# Mutating a helical minibinder against a DUF302 protein

The target was a DUF302 domain-containing protein from Gammaproteobacteria. Its binding site was a largely helical surface, with a methionine-rich hydrophobic patch bordered by lysines and glutamines.

Target sequence: MKTKNILLTTLMSSVLFIASQSAVAAPVNAFMTVASQQSFAETTQAIQEAATNNQMMVMGKIDQAKVMSMTGLKMEGAQSFLIGSPQSGKKLFSMFPAAGAVVPVRLYVWEQNHKTSIGWFNPAEQLTMISPKLQMPGKMLEKKIMNIAAQASRN

Starting binder, 83 residues: DDDDEENASKAADELFALERRYLALFKAVRAAGGDFGDLERSFRRDARRIMRKYGVPEDTRQLVIEMVLATLRAEADAYARRQ

Backbone model:
Amino acid sequence: MKTKNILLTTLMSSVLFIASQSAVAAPVNAFMTVASQQSFAETTQAIQEAATNNQMMVMGKIDQAKVMSMTGLKMEGAQSFLIGSPQSGKKLFSMFPAAGAVVPVRLYVWEQNHKTSIGWFNPAEQLTMISPKLQMPGKMLEKKIMNIAAQASRN
Amino acid sequence: DDDDEENASKAADELFALERRYLALFKAVRAAGGDFGDLERSFRRDARRIMRKYGVPEDTRQLVIEMVLATLRAEADAYARRQ
Repeated sequence: MKTKNILLTTLMSSVLFIASQSAVAAPVNAFMTVASQQSFAETTQAIQEAATNNQMMVMGKIDQAKVMSMTGLKMEGAQSFLIGSPQSGKKLFSMFPAAGAVVPVRLYVWEQNHKTSIGWFNPAEQLTMISPKLQMPGKMLEKKIMNIAAQASRN
Repeated sequence: DDDDEENASKAADELFALERRYLALFKAVRAAGGDFGDLERSFRRDARRIMRKYGVPEDTRQLVIEMVLATLRAEADAYARRQ
């Protein structure tokens, strides 16, 4: 009888502690953006060379504005690019297959009011959430993706 | 915590610079028909020194080294094929 009451009190204390911590969101300015100094067409055309200059590959593309036009939505440019490194990915996946939720990184290019932006989620934060052992690979990937975005946007 | 983030960022900057230097060397050796043995040993030494300097945990150093070496080999092989 006493043991059950102690367990209930401990559980309620644990629940209260968890709820208090959940009110503090992780600092997830994980959504990174840059404004492009050039047009949507020029920005999207520049991504292939920018990836190559950073020893990465465009592994896939999605023209989201074209897909949305099939529903009748009229919008400005919107394209996604999957950016990865197959050989580094081999090593990464052999030890941490869950990293496939983060890599290849999707760069999203969009127009709004005739201005072009590139956005992506910060792979360093995402990889670190999978394992603290991925912090350093994640930081290196973050810097490569930032360089690609800056080059494609002429920043 | 903030110190760990700053150190990780500094380590990544130096590793990125190291990768660029070694990429040029790997390309040159492969274009001449050589193998990477000596360059890989030198890269491992230099990369470990950087990661130790910034307190990168030992259990992550080998993963980082192998990921960068895989990139260096692949880039140099691709370069040599274009020659």

Binder helix 1 lay along the target from Gln135 to Asn147, while helix 3 crossed target Pro137, Lys91 and Gln87. All structures and effects described here came from computation, and none was measured experimentally. Each step mutated the working design, the best so far, and was judged against it.

## Step 1: Arg82Gln

Arg82, near the end of binder helix 3, had no stable contact with the target. Replacing it with glutamine was predicted to be harmless. The new side chain also stayed clear of the interface, and the mutation was not kept.

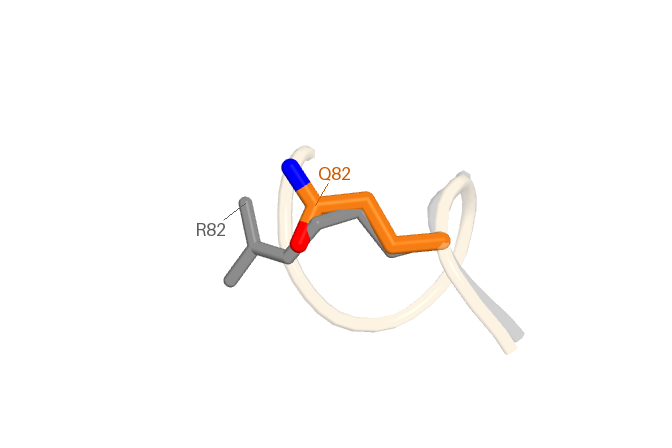
Arg82Gln, with the old side chain gray and the new one orange; target residues, blue in the close-ups, are too distant to appear here. The close-ups each come from a single predicted structure, whose polar contacts are dashed; the description keeps to bonds found in a majority of the models.

## Step 2: Val64Arg

Val64 in binder helix 3 rested against target Met136 and Pro137. With arginine there, predicted affinity fell sharply. The complex could no longer be modelled reliably, so the new contacts were unknown, but a long, charged side chain probably could not fit this hydrophobic spot. Valine stayed.

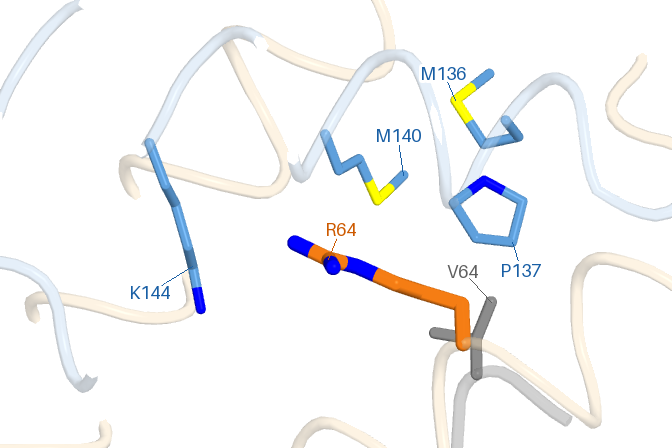
Val64Arg with target Met136, Pro137, Met140 and Lys144.

## Step 3: Leu63Phe

The neighbouring binder residue, Leu63, touched target Lys91, Phe96 and Pro137. Phenylalanine made the modelled interaction weaker. The ring kept those partners and added Leu92, Met95 and Leu134, but binder Met67 lost target Leu92, and binder Ser9 lost its hydrogen bond to target Lys143. The extra bulk may have disturbed the surrounding fit, and leucine was retained.

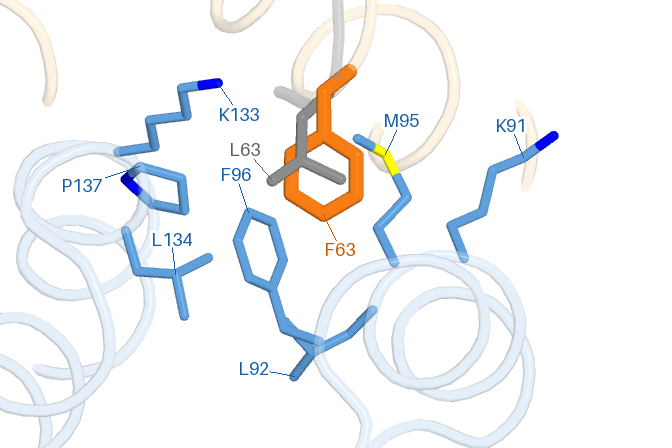
Leu63Phe among target Lys91, Leu92, Met95, Phe96, Leu134 and Pro137.

## Step 4: Glu75Leu

Further along binder helix 3, Glu75 lay against target Gln55. A leucine left predicted affinity essentially unchanged and was not adopted. It met the same glutamine, suggesting that this contact did not need a charge.

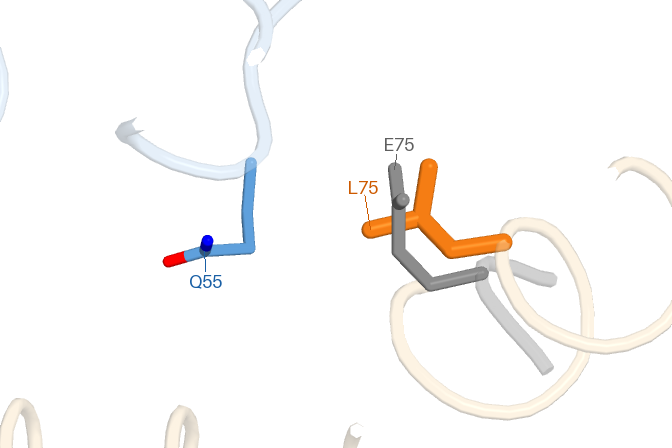
Glu75Leu beside target Gln55.

## Step 5: Leu15Val

Leu15 in binder helix 1 contacted target Met136 and Met140. When it was shortened to valine, predicted affinity rose greatly. Valine still reached both methionines, while binder Ala8 gained target Met136 and Lys139, and the hydrogen bond from binder Ser9 moved from Lys143 to Lys139. The smaller side chain probably let the helix settle differently against the patch. Val15 entered the working design.

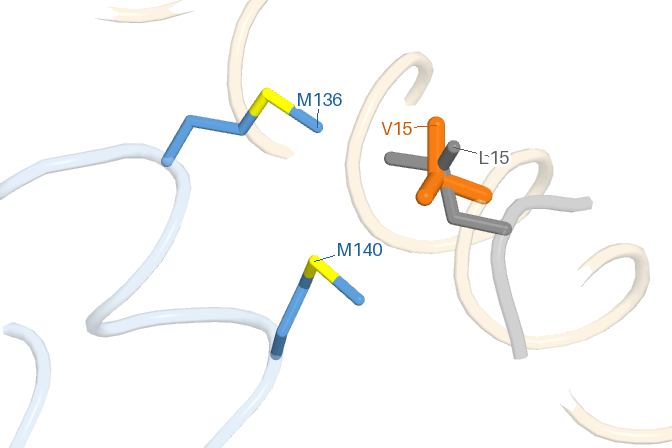
Leu15Val with target Met136 and Met140.

## Step 6: Ser9Pro

Binder Ser9, now hydrogen-bonded to target Lys139, was changed to proline. This was expected to hurt. Proline touched the lysine without bonding to it, and the salt bridge from binder Glu5 to Lys139 disappeared too. Lost polar contacts, perhaps with some helix distortion, were the likely cause, and the mutation was dropped.

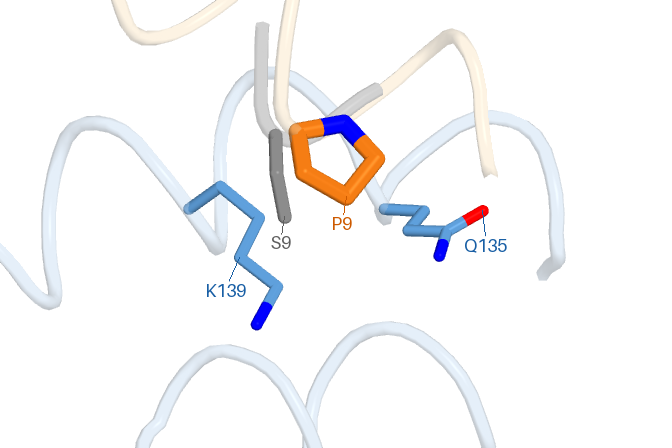
Ser9Pro near target Gln135 and Lys139.

## Step 7: Thr71Trp

Thr71 in binder helix 3 leaned on target Gln55. With tryptophan, the modelled interaction was about as strong as before. The ring additionally reached target Met56, Met140 and Lys144 and hydrogen-bonded to Ser88. Losses elsewhere, including binder Leu63's contact with target Phe96, may have offset these gains. Threonine remained.

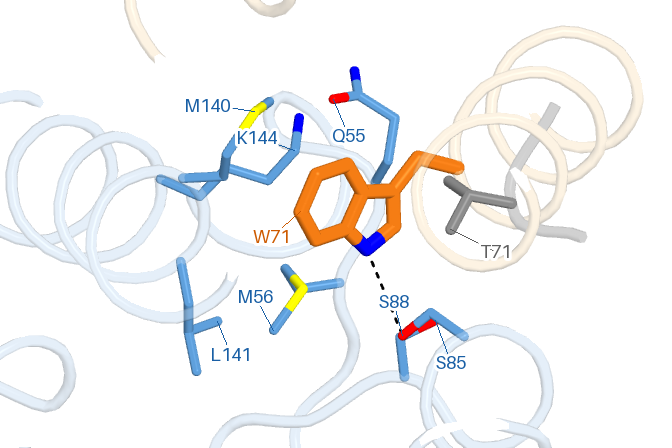
Thr71Trp among target Gln55, Met56, Ser88, Met140 and Lys144.

## Step 8: Ser9Asp and Asp59Glu

Binder Ser9 hydrogen-bonded to target Lys139, and Asp59 in helix 3 formed a salt bridge with target Lys133. Mutating them together was predicted to be helpful. Asp9 formed salt bridges with Lys139 and Lys143, while the longer Glu59 held Lys133 and also reached target Met95. Better pairing with the lysine border was a plausible reason, though neither mutation could be credited alone. Both were carried forward.

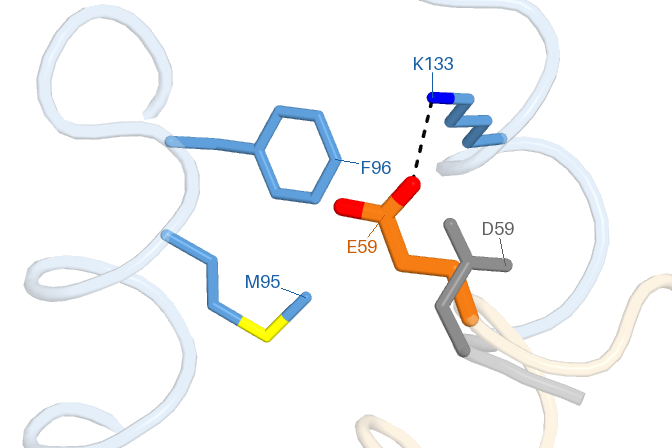
Asp59Glu with target Met95, Phe96 and Lys133.

## Step 9: Glu75Leu

Binder Glu75, still against target Gln55, was again replaced by leucine, now in the updated working design. Predicted affinity hardly moved. Leucine preserved the contact, again suggesting a tolerant position, and was not kept.

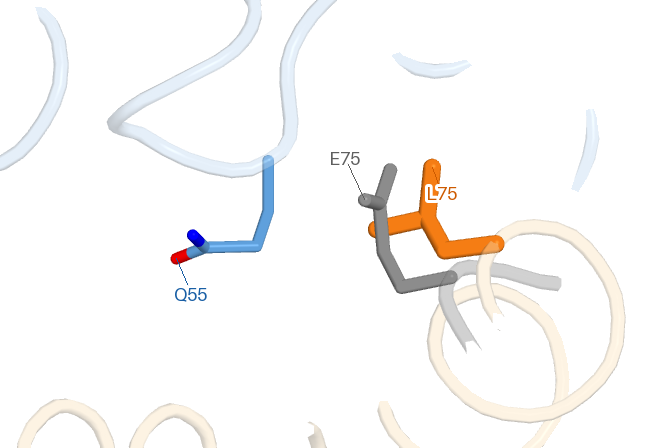
Glu75Leu next to target Gln55.

## Step 10: Asp13Phe

Asp13 in binder helix 1 made a salt bridge with target Lys143. Phenylalanine was expected neither to help nor to hurt. The ring lay against the lysine, which lost its bridges to both Asp13 and Asp9. Either nonpolar contact compensated or those bridges contributed little. Aspartate stayed.

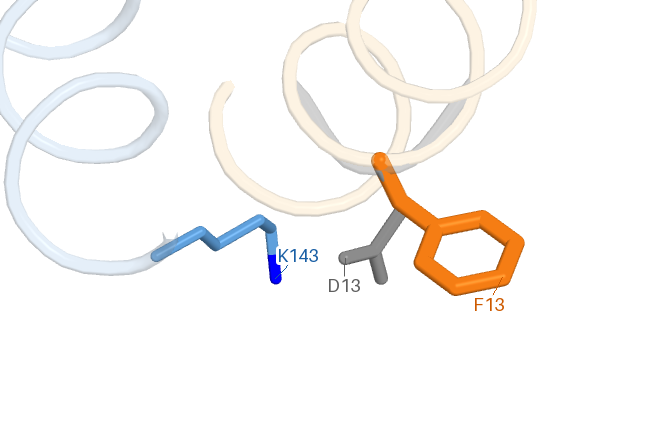
Asp13Phe beside target Lys143.

## Step 11: Val15Ala and Ala70Gly

Binder Val15 touched target Met136 and Met140, and binder Ala70 touched target Gln87. Trimming both left the modelled interaction much the same. Ala15 retained only Met140, and Gly70 just grazed Gln87. This was consistent with position 15 suiting small side chains, although the two mutations could have masked each other. Neither was adopted.

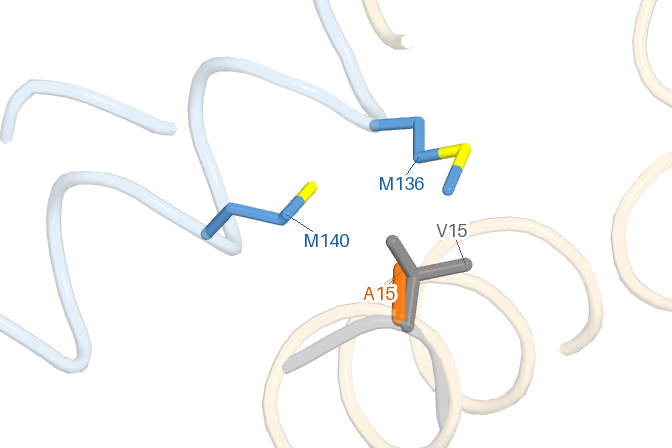
Val15Ala with target Met136 and Met140.

## Step 12: Glu5Tyr and Glu75Asp

Binder Glu5 contacted target Gln135 and paired with Lys139, while binder Glu75 met target Gln55. The double mutation was predicted to be harmless, with no gain. Tyr5 rested on Lys139 in place of the salt bridge, and Asp75 still reached Gln55. Neither glutamate seemed essential, but the working design kept both.

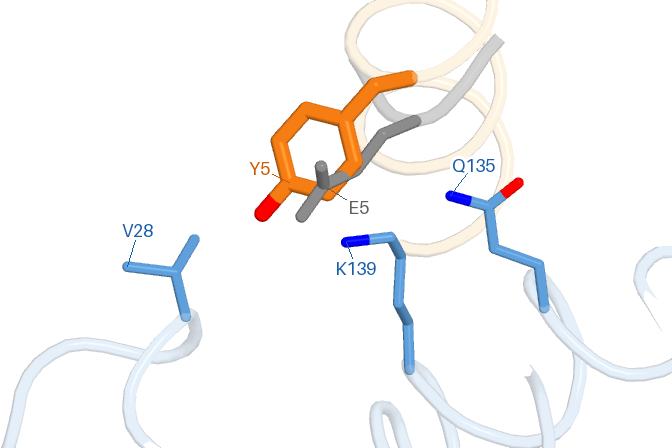
Glu5Tyr near target Val28, Gln135 and Lys139.

## Step 13: Asp9Tyr

Binder Asp9 bridged target Lys139 and Lys143. Predicted affinity was lower with tyrosine in its place. The ring only brushed Lys139, and the salt bridges were gone. Together with the proline result, this suggested that the position needed a short polar group able to bond to a lysine. Asp9 was retained.

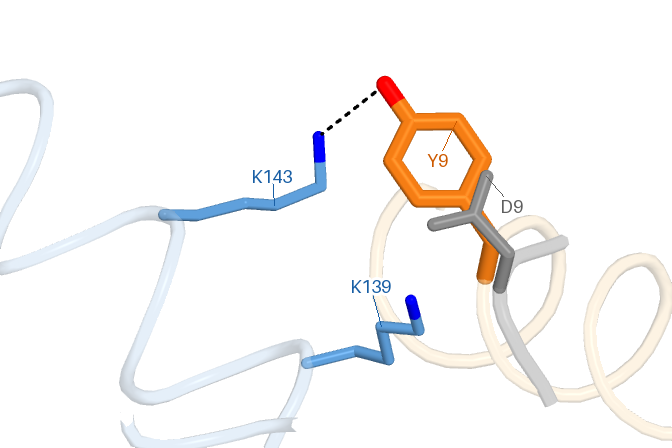
Asp9Tyr with target Lys139 and Lys143.

## Step 14: Glu59Trp

Binder Glu59 touched target Met95 and paired with Lys133. On mutation to tryptophan, the modelled interaction got weaker. The ring contacted both residues and Phe96, but the salt bridge was lost, and binder Leu63 parted from target Lys91 and Leu92. Added hydrophobic surface apparently did not repay those losses, so glutamate stayed.

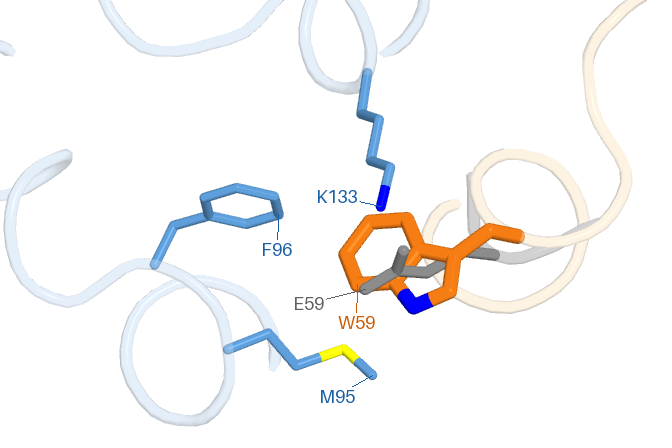
Glu59Trp beside target Met95, Phe96 and Lys133.

## Step 15: Glu19Gln and Ala74Ser

Glu19 in binder helix 1 formed a salt bridge with target Lys144, and Ala74 in helix 3 sat against target Gln87. Predicted affinity held steady when both were mutated. Gln19 gave up the bridge and only skimmed target Gln55, while Ser74 kept Gln87. The bridge was perhaps too exposed to matter much. The pair was set aside.

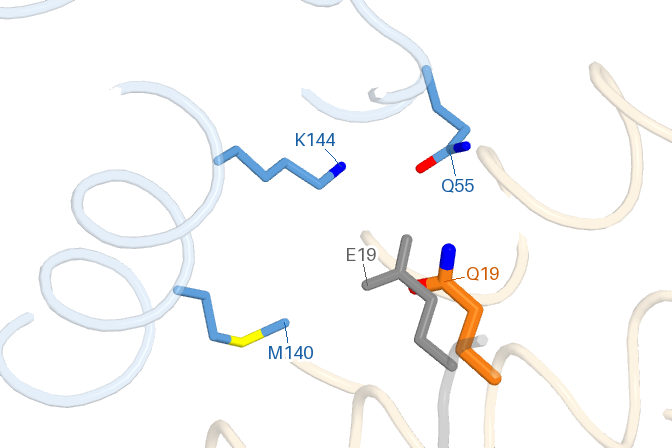
Glu19Gln with target Gln55, Met140 and Lys144.

## Step 16: Phe16Asn

Phe16 in binder helix 1 lay across target Lys143 and Lys144. Asparagine made the modelled interaction stronger. It touched target Met140 and hydrogen-bonded to its backbone; binder Val64 also gained Met140, and binder Thr71 bonded to target Ser85. A compact amide probably suited this polar edge better than a bulky ring. Asn16 was kept.

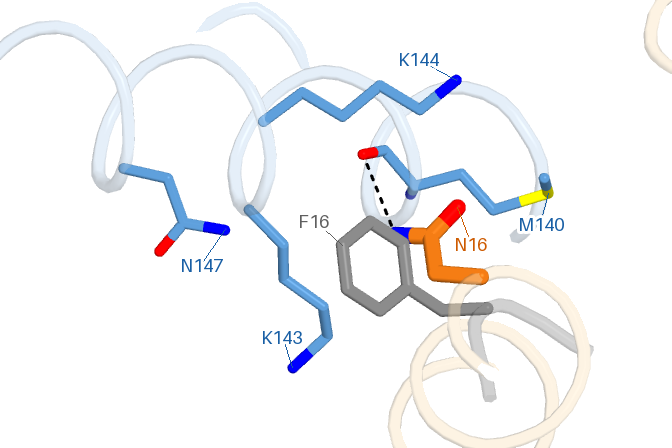
Phe16Asn among target Met140, Lys143, Lys144 and Asn147.

## The final design

The best design overall combined Ser9Asp, Leu15Val, Phe16Asn and Asp59Glu. Its predicted affinity was far higher than that of the starting binder, and its interface was modelled with confidence.

Final sequence: DDDDEENADKAADEVNALERRYLALFKAVRAAGGDFGDLERSFRRDARRIMRKYGVPEETRQLVIEMVLATLRAEADAYARRQ

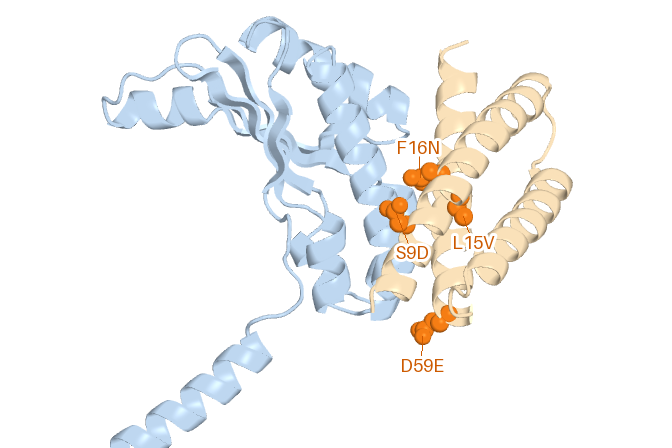
The final complex, with the target pale blue, the binder pale orange and side chains that differ from the start as orange spheres.

## What this target wants from a binder

The predictions favored modestly sized hydrophobic side chains at the centre: binder Val15 on target Met136 and Met140, Val64 on those methionines and Pro137, and Leu63 against Leu92, Met95 and Phe96. Around them, they favored polar partners, with binder Asp9 near target Lys139 and Lys143, Glu59 paired with Lys133, and Asn16 bonded to the Met140 backbone. Binder positions 5, 13, 19, 70, 71, 74, 75 and 82 tolerated the mutations tried.

The models argued most strongly against arginine at position 64, and also against leucine at 15, proline at 9, and the aromatic rings tried at 9, 16, 59 and 63. Touching more of the target did not by itself raise predicted affinity; the gains seemed to come from a compact hydrophobic fit and well-placed polar bonds.